How does a binder grip a patch crowded with positive charge? Lysine and arginine offer charged tips for salt bridges, but also long hydrocarbon stems to lie against, and here they sit among aromatic side chains. The patch belongs to an HTH luxR-type domain-containing protein from a Planctomycetota bacterium, and the binder is a 116-residue nanobody.

Target sequence: MSQSPIDLTVSQNEIRLTPPRAVLLNKRQWSYLKKRYHMTPREIQIAQLVCQGLANEEIAKRLKIKNGTVKTHVRNLYRKLWVHNKISMLLRFVEDTNGLLDKSAV

Starting nanobody: EVQLQASGGGLVQAGGSLRLSCAASRSLSGIFSSGWYRQAPGKQRELVASINDRGNTNYPDSVKGRFAISRDNAENTVYLQMNSLKPEDTAVYYCNTVDSRFREFWGQGTQVTVSS

Co-folded model of the target and the binder:
């Protein structure tokens, strides 16, 4: 019997290498943003992957498209959202969807 | 049932101007977001102008500086001023409005034809 059920000596470095799995926005919030900014289906896919913390190269691999194509979609998103970087894009998303939750609570 | 009526299309020579209107058949509960889209034969429908409830406008590079979207909140009407028209602007133009209750409406198209 060479297997151990749990090996605690390995866990520390592997935990640090695992990206966070936060879910920033739900399906209703994405539908709201799509309607607010007239996003295309591809732009939604890319925005969702940006919200998962993926870099353009990782997005390109995930969607099986060229990195240049991802950059073009990201530029279109920046234009539609009036932002200049991915952090501001996420902040815009949070800002816009917080108003939705507050309105429904009234 | 609310329907949007897009109008103002027609035939115009290159360099000319047109103004499209998009009006609701009945009152809407307000405008949350509106856009103008166009579709040429054999191509996908594309957004050419949008305006939201904060007054932010957006245009793709192909029309920026030539097209201007505006709205009249009192009449729930959205306009598209198209200047310096080019033959590649030839398409059926559709309006889209999302009202304050988050309901989406589409207009029937209006043909714009730009001759060289």
């Amino acid at each position: 019997m060479s297997q151990s059920p749990i090996d605690l000596t390995v866990s520390q470095n592997e935990i640090r290498l695992t990206p966070p799995r936060a879910v920033l926005l739900n399906k209703r919030q994405w539908s709201y943003l799509k309607k607010r900014y007239h996003m295309t289906p591809r732009e939604i896919q890319i925005a969702q992957l940006v919200c998962q913390g993926l870099a353009n190269e990782e997005i390109a691999k995930r969607l099986k498209i060229k990195n240049g194509t991802v950059k073009t979609h990201v530029r279109n998103l920046y234009r539609k959202l009036w932002v200049h970087n991915k952090i501001s894009m996420l902040l815009r998303f949070v800002e816009d969807t917080n108003g939705l939750l507050d309105k429904s609570a009234v | 049932e609310v329907q949007l009526q897009a109008s103002g299309g027609g035939l115009v020579q290159a360099g000319g101007s047109l103004r499209l209107s998009c009006a609701a058949s009945r009152s809407l509960s307000g405008i949350f977001s509106s856009g103008w889209y166009r579709q040429a034969p054999g191509k996908q429908r594309e957004l050419v102008a949008s305006i939201n409830d904060r007054g932010n406008t957006n245009y793709p590079d192909s029309v920026k500086g030539r097209f201007a979207i505006s709205r009249d909140n009192a009449e729930n009407t959205v306009y598209l001023q198209m200047n310096s028209l080019k033959p590649e602007d030839t398409a059926v133009y559709y309006c889209n409005t999302v009202d304050s209750r988050f309901r989406e409406f589409w207009g029937q198209g209006t043909q714009v034809t730009v001759s060289s």

Nothing here is measured at the bench: all structures and outcomes come from a predictive model. Numbering runs sequentially along each chain, not by an antibody scheme. The target presents Y32, K34, K35, R36, Y37, R79, K80 and D96 on helices, and H38 and W82 on loops.

Each round makes one mutation in the parent sequence, the best nanobody so far. Only a predicted improvement is carried forward.

## Round 1: S33→D

In CDR1, S33 hydrogen-bonds to the target's H38 and K35 backbone. Does S33→D improve, impair or maintain binding?

Prediction: Likely impairs. The nanobody shifts pose, and D33 contacts and hydrogen-bonds to target Y32 instead. Aspartate cannot donate a hydrogen bond as serine does, which may explain the move.

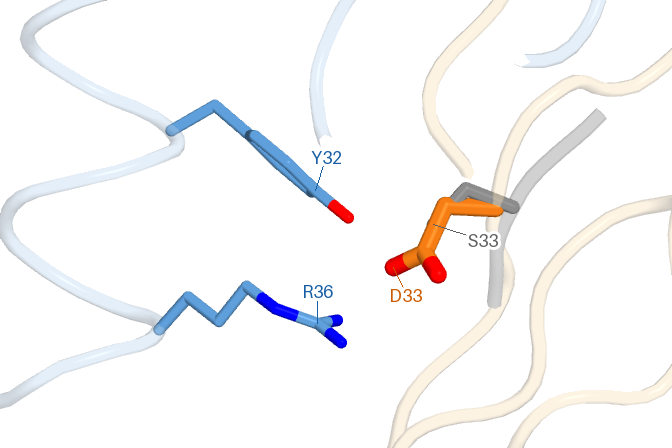
S33→D near target Y32 and R36, with the old binder laid onto the new pose, the old side chain gray, the new one orange and target residues blue. The close-ups each come from a single predicted structure, whose polar contacts are dashed; some don't hold up in repeat predictions, and the text doesn't count them.

## Round 2: R54→Y

R54, in CDR2, forms a salt bridge with target D96 but lies near the like charges of target R36 and R92. What is the effect of R54→Y on binding?

Prediction: Negative. Y54 rests against target R36 and hydrogen-bonds to it. The lost salt bridge seems to be worth more than this contact and the relief from repulsion.

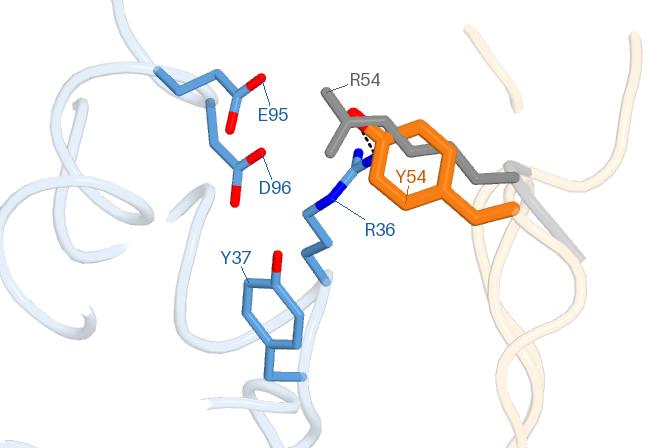
R54→Y with target R36, Y37, E95 and D96.

## Round 3: N56→D

N56, in CDR2, only grazes target W82. What is N56→D likely to do to binding?

Prediction: Likely enhance it, so D56 joins the parent sequence. It still just brushes target W82, and contacts do not explain the gain. A negative charge may simply suit this basic surface.

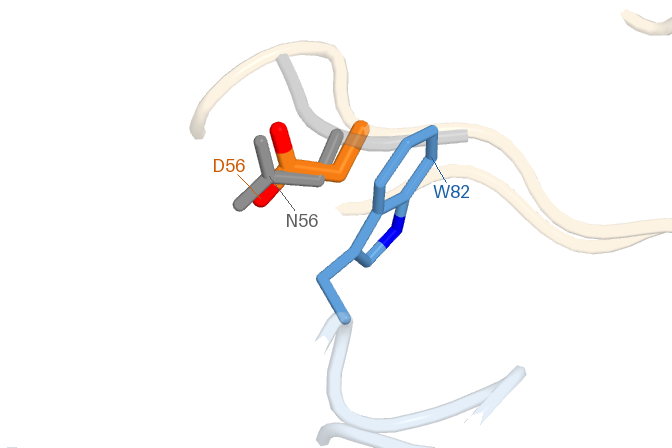
N56→D beside target W82.

## Round 4: S33→Y

S33 keeps its hydrogen bond to the target's K35 backbone in this parent. How does the S33→Y variant fare by comparison?

Prediction: It fares far worse, with no reliable pose. A large ring probably cannot fit where serine reaches the target's main chain.

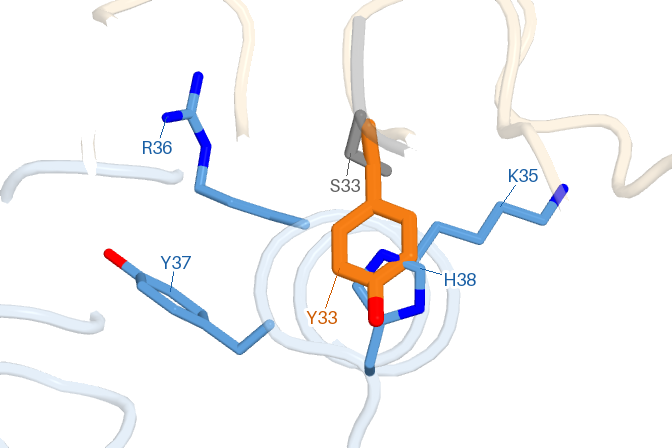
S33→Y, laid onto the earlier pose, with target K35, R36, Y37 and H38.

## Round 5: F102→V

F102, in CDR3, leans on target Y32, and its backbone hydrogen-bonds to target K35. Would you expect F102→V to improve, impair or maintain binding?

Prediction: Likely impairs. V102 keeps both contacts and also packs against target K35, while the binder's Y37 settles against target H38. However, binder S33, S34 and N58 each lose a hydrogen bond, suggesting that the ring helps seat the whole interface.

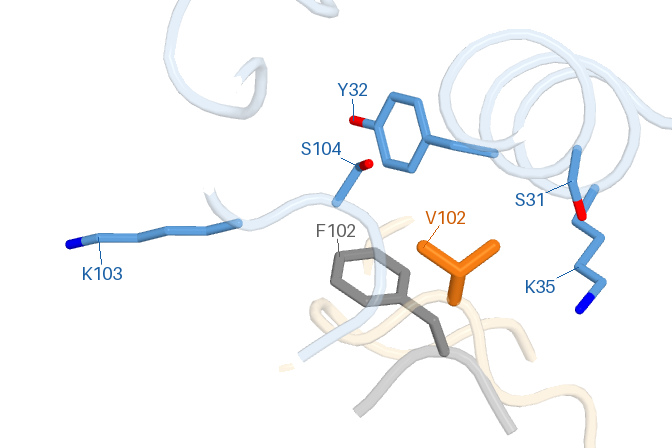
F102→V with target S31, Y32 and K35.

## Round 6: V98→E

V98, in CDR3, lies against target K35. What effect does V98→E have on binding?

Prediction: Strongly negative. No dependable pose emerges. Glutamate looks like a natural partner for lysine, but this spot may call for nonpolar contact with the stem, where burying a charge is costly.

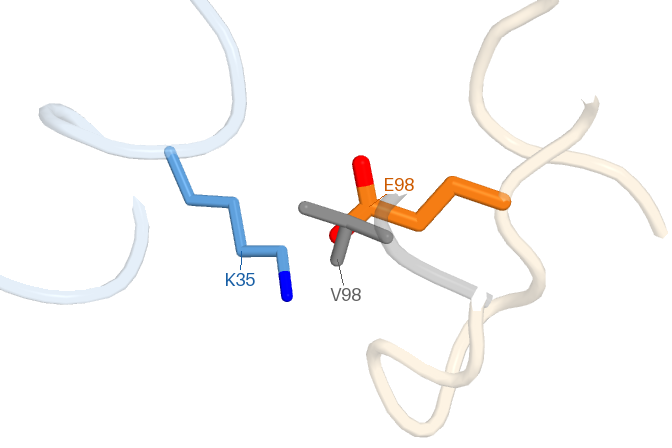
V98→E beside target K35.

## Round 7: G35→T

The binder's G35, in CDR1, makes only glancing contact with target H38. What might G35→T do to binding?

Prediction: Likely diminish it greatly. The pose changes, and T35 finds no consistent partner on the target. Glycine's lack of a side chain may be what leaves room for the histidine.

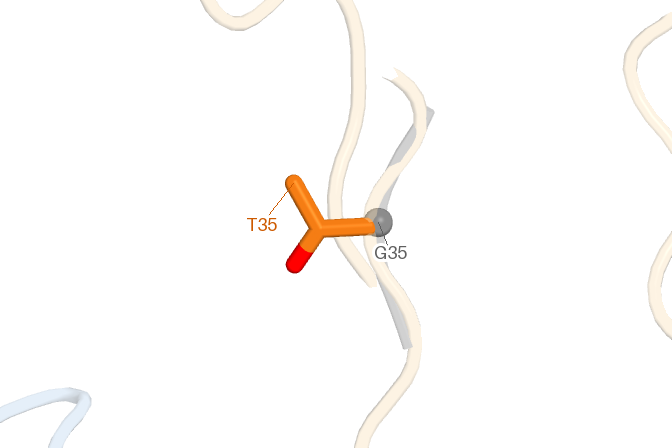
G35→T, with the old binder laid onto the new pose and no target residue near enough to draw.

## Round 8: Y59→H

Y59, in CDR2, hydrogen-bonds through its backbone to target R79. How does Y59→H compare with the parent sequence?

Prediction: It fares about equally, and Y59 stays. H59 only skims target R79, so neither that bond nor the tyrosine ring appears decisive.

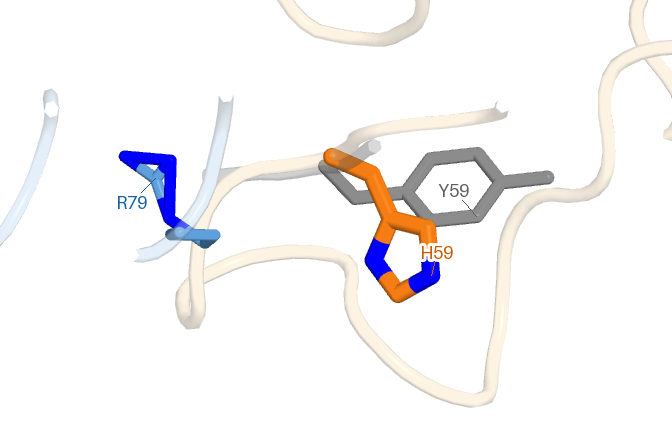
Y59→H beside target R79.

## Round 9: G35→N

Return to the binder's G35, at the edge of target H38. Does G35→N improve, impair or maintain binding?

Prediction: Likely impairs, severely. The model cannot place the nanobody with confidence. Taken with threonine, this suggests a shortage of space that hydrogen-bonding ability cannot offset.

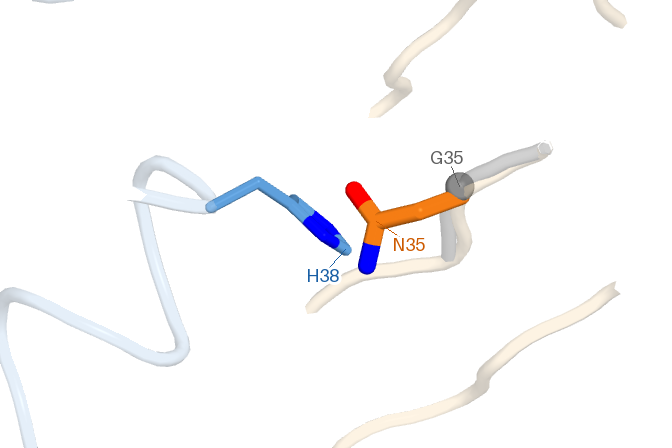
G35→N, laid onto the earlier pose, beside target H38.

## Round 10: S34→K

S34, in CDR1, makes a backbone hydrogen bond to target H38. What is the effect of S34→K on binding?

Prediction: Strongly negative, with no convincing pose. Lysine has the same backbone, so its bulk or its charge near a basic patch is the probable cause.

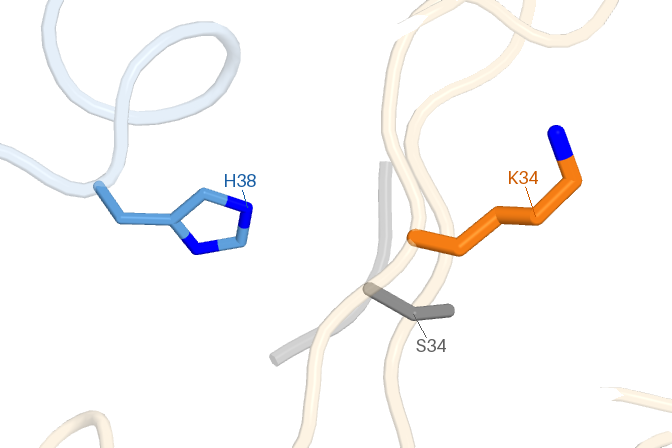
S34→K beside target H38.

## Round 11: R54→F

R54 still pairs with target D96 while sitting close to target R36. What is R54→F likely to do to binding?

Prediction: Likely diminish it sharply. No trustworthy pose remains. Like tyrosine, phenylalanine gives up the salt bridge, and it also lacks a hydroxyl for target R36, which may explain the steeper fall.

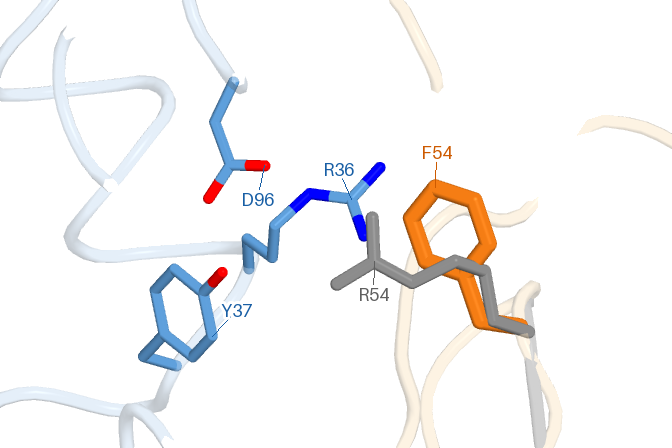
R54→F, laid onto the earlier pose, with target R36, Y37 and D96.

## Round 12: N96→D

The binder's N96, in CDR3, scarcely reaches target H38. How does the N96→D variant fare against the parent sequence?

Prediction: It fares far worse, and its pose is uncertain. So light a contact explains little, though a charge may be poorly tolerated beside the histidine. The swap favored at position 56 does not transfer here.

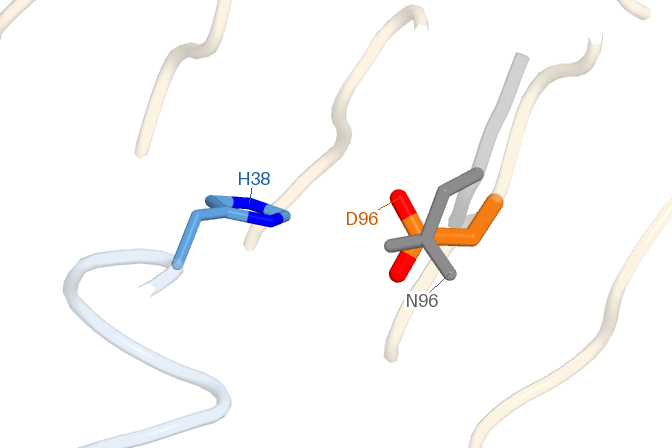
The binder's N96→D beside target H38.

## Round 13: S33→T

S33 reaches the target's K35 backbone with its hydroxyl, a group threonine shares. Does S33→T improve, impair or maintain binding?

Prediction: Likely impairs. T33 instead touches and hydrogen-bonds to target H38. The binder loses S34's hydrogen bond and the salt bridges of D53 and R54, to target R36 and D96 respectively. Even one extra methyl seems to disturb the fit.

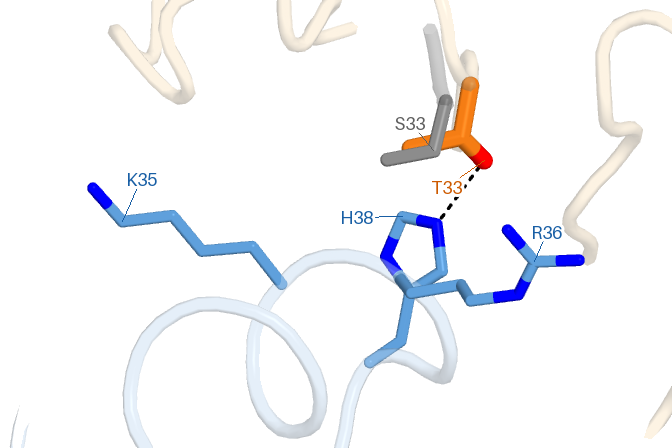
S33→T with target K35, R36 and H38.

## Round 14: F32→L

F32, in CDR1, nestles against target Y32, K35 and R36. How does F32→L affect binding?

Prediction: Negatively. L32 retains target Y32 and R36 but loses K35. Binder S33 moves its hydrogen bond to the target's R36 backbone, and binder S34 and N58 each lose one, despite new packing by binder Y37 and F102. A flat ring probably spans the three target residues better.

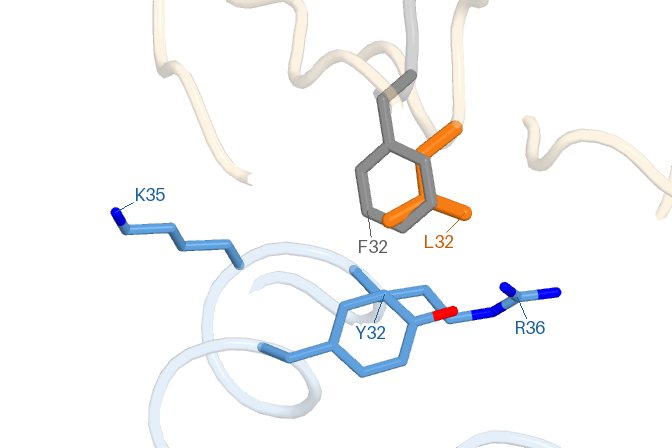
F32→L with target Y32, K35 and R36.

## Round 15: N52→A

N52, in CDR2, hardly contacts target R36. What do you expect N52→A to do to binding?

Prediction: Likely enhance it, and A52 enters the parent sequence. Alanine packs against target R36, and the binder's D56 now forms a salt bridge with that arginine. Trimming the amide plausibly lets it settle closer.

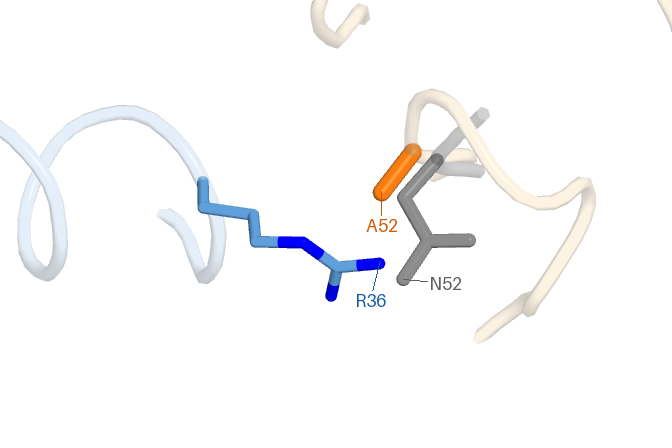
N52→A beside target R36.

## Round 16: S50→G

S50, in CDR2, sits against target H38. How does S50→G fare beside the parent sequence?

Prediction: It fares worse. G50 hardly reaches the histidine, and binder N58 stops packing against target R79. Removing this side chain probably leaves a gap.

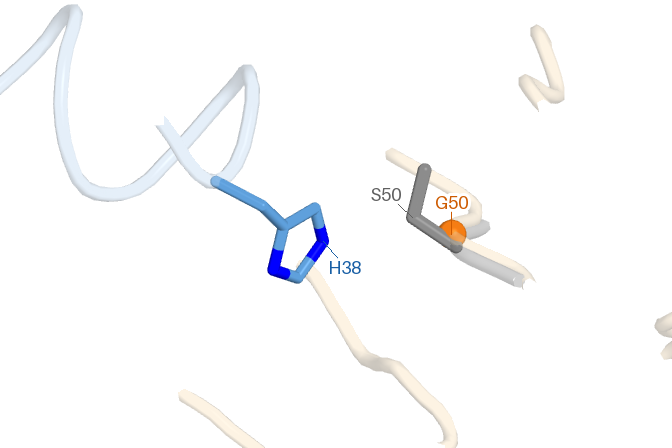
S50→G beside target H38.

## Round 17: F32→M

The binder's F32 continues to span target Y32, K35 and R36. Does F32→M improve, impair or maintain binding?

Prediction: Likely impairs, by a wide margin. M32 loses target R36, and binder S34 loses its hydrogen bond to target H38, although binder F102 picks up target R28. As with leucine, greasiness alone seems no substitute for the ring.

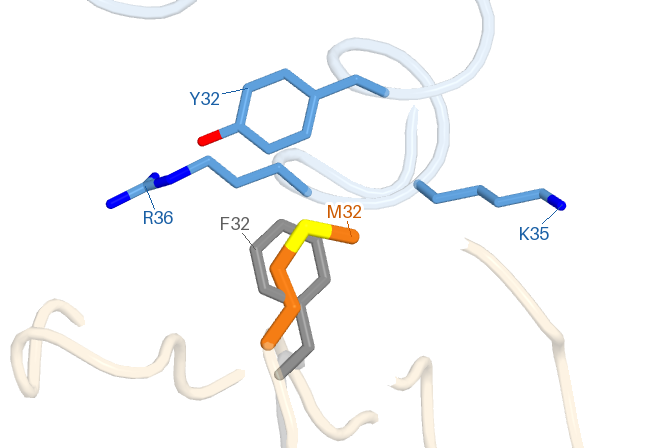
F32→M with target Y32, K35 and R36.

## Round 18: V98→Y

V98 still rests on target K35. What is the effect of V98→Y on binding?

Prediction: Positive, so Y98 is kept. It packs against target K35 and H38 and hydrogen-bonds to target K34. Unlike glutamate, tyrosine offers a broad, uncharged face with a polar tip, which probably suits both contacts.

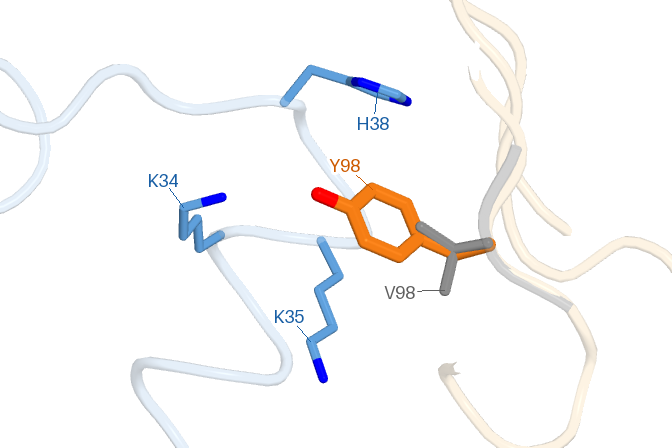
V98→Y with target K34, K35 and H38.

## The resulting design

The best design carries N52→A + N56→D + V98→Y. It is predicted to bind far better than the starting nanobody, with a confidently modelled interface.

Final sequence: EVQLQASGGGLVQAGGSLRLSCAASRSLSGIFSSGWYRQAPGKQRELVASIADRGDTNYPDSVKGRFAISRDNAENTVYLQMNSLKPEDTAVYYCNTYDSRFREFWGQGTQVTVSS

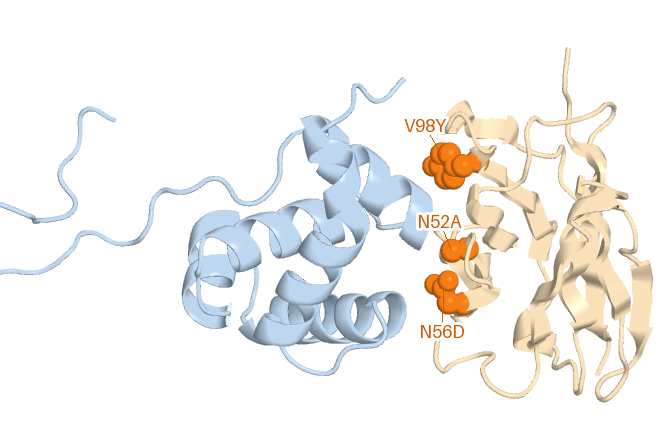
The whole final complex, with the target pale blue, the binder pale orange and the side chains that differ from the start as orange spheres.

## What this target wants

The predictions favor aromatic rings at binder positions 32, 98 and 102, covering the target's Y32, K35, R36 and H38. Around target H38 they favor a close fit of small residues: serine at binder positions 33, 34 and 50, and glycine at 35. The binder's framework Y37 and L47 complete that cradle, though neither is varied here.

Charge is favored where it has a specific partner. Binder D53 and D56 pair with target R36, apparently helped by the small A52, and binder R54 pairs with target D96. Binder T57 and N58, also untested, hold target W82, R79 and K80, while position 59 tolerates histidine.

The predictions argue against enlarging binder positions 33 to 35, emptying position 50, replacing either interface phenylalanine with an aliphatic chain, or trading R54 for a ring. They also warn against adding acids merely because the target is basic: those tried at binder positions 33, 96 and 98 are all predicted to weaken binding.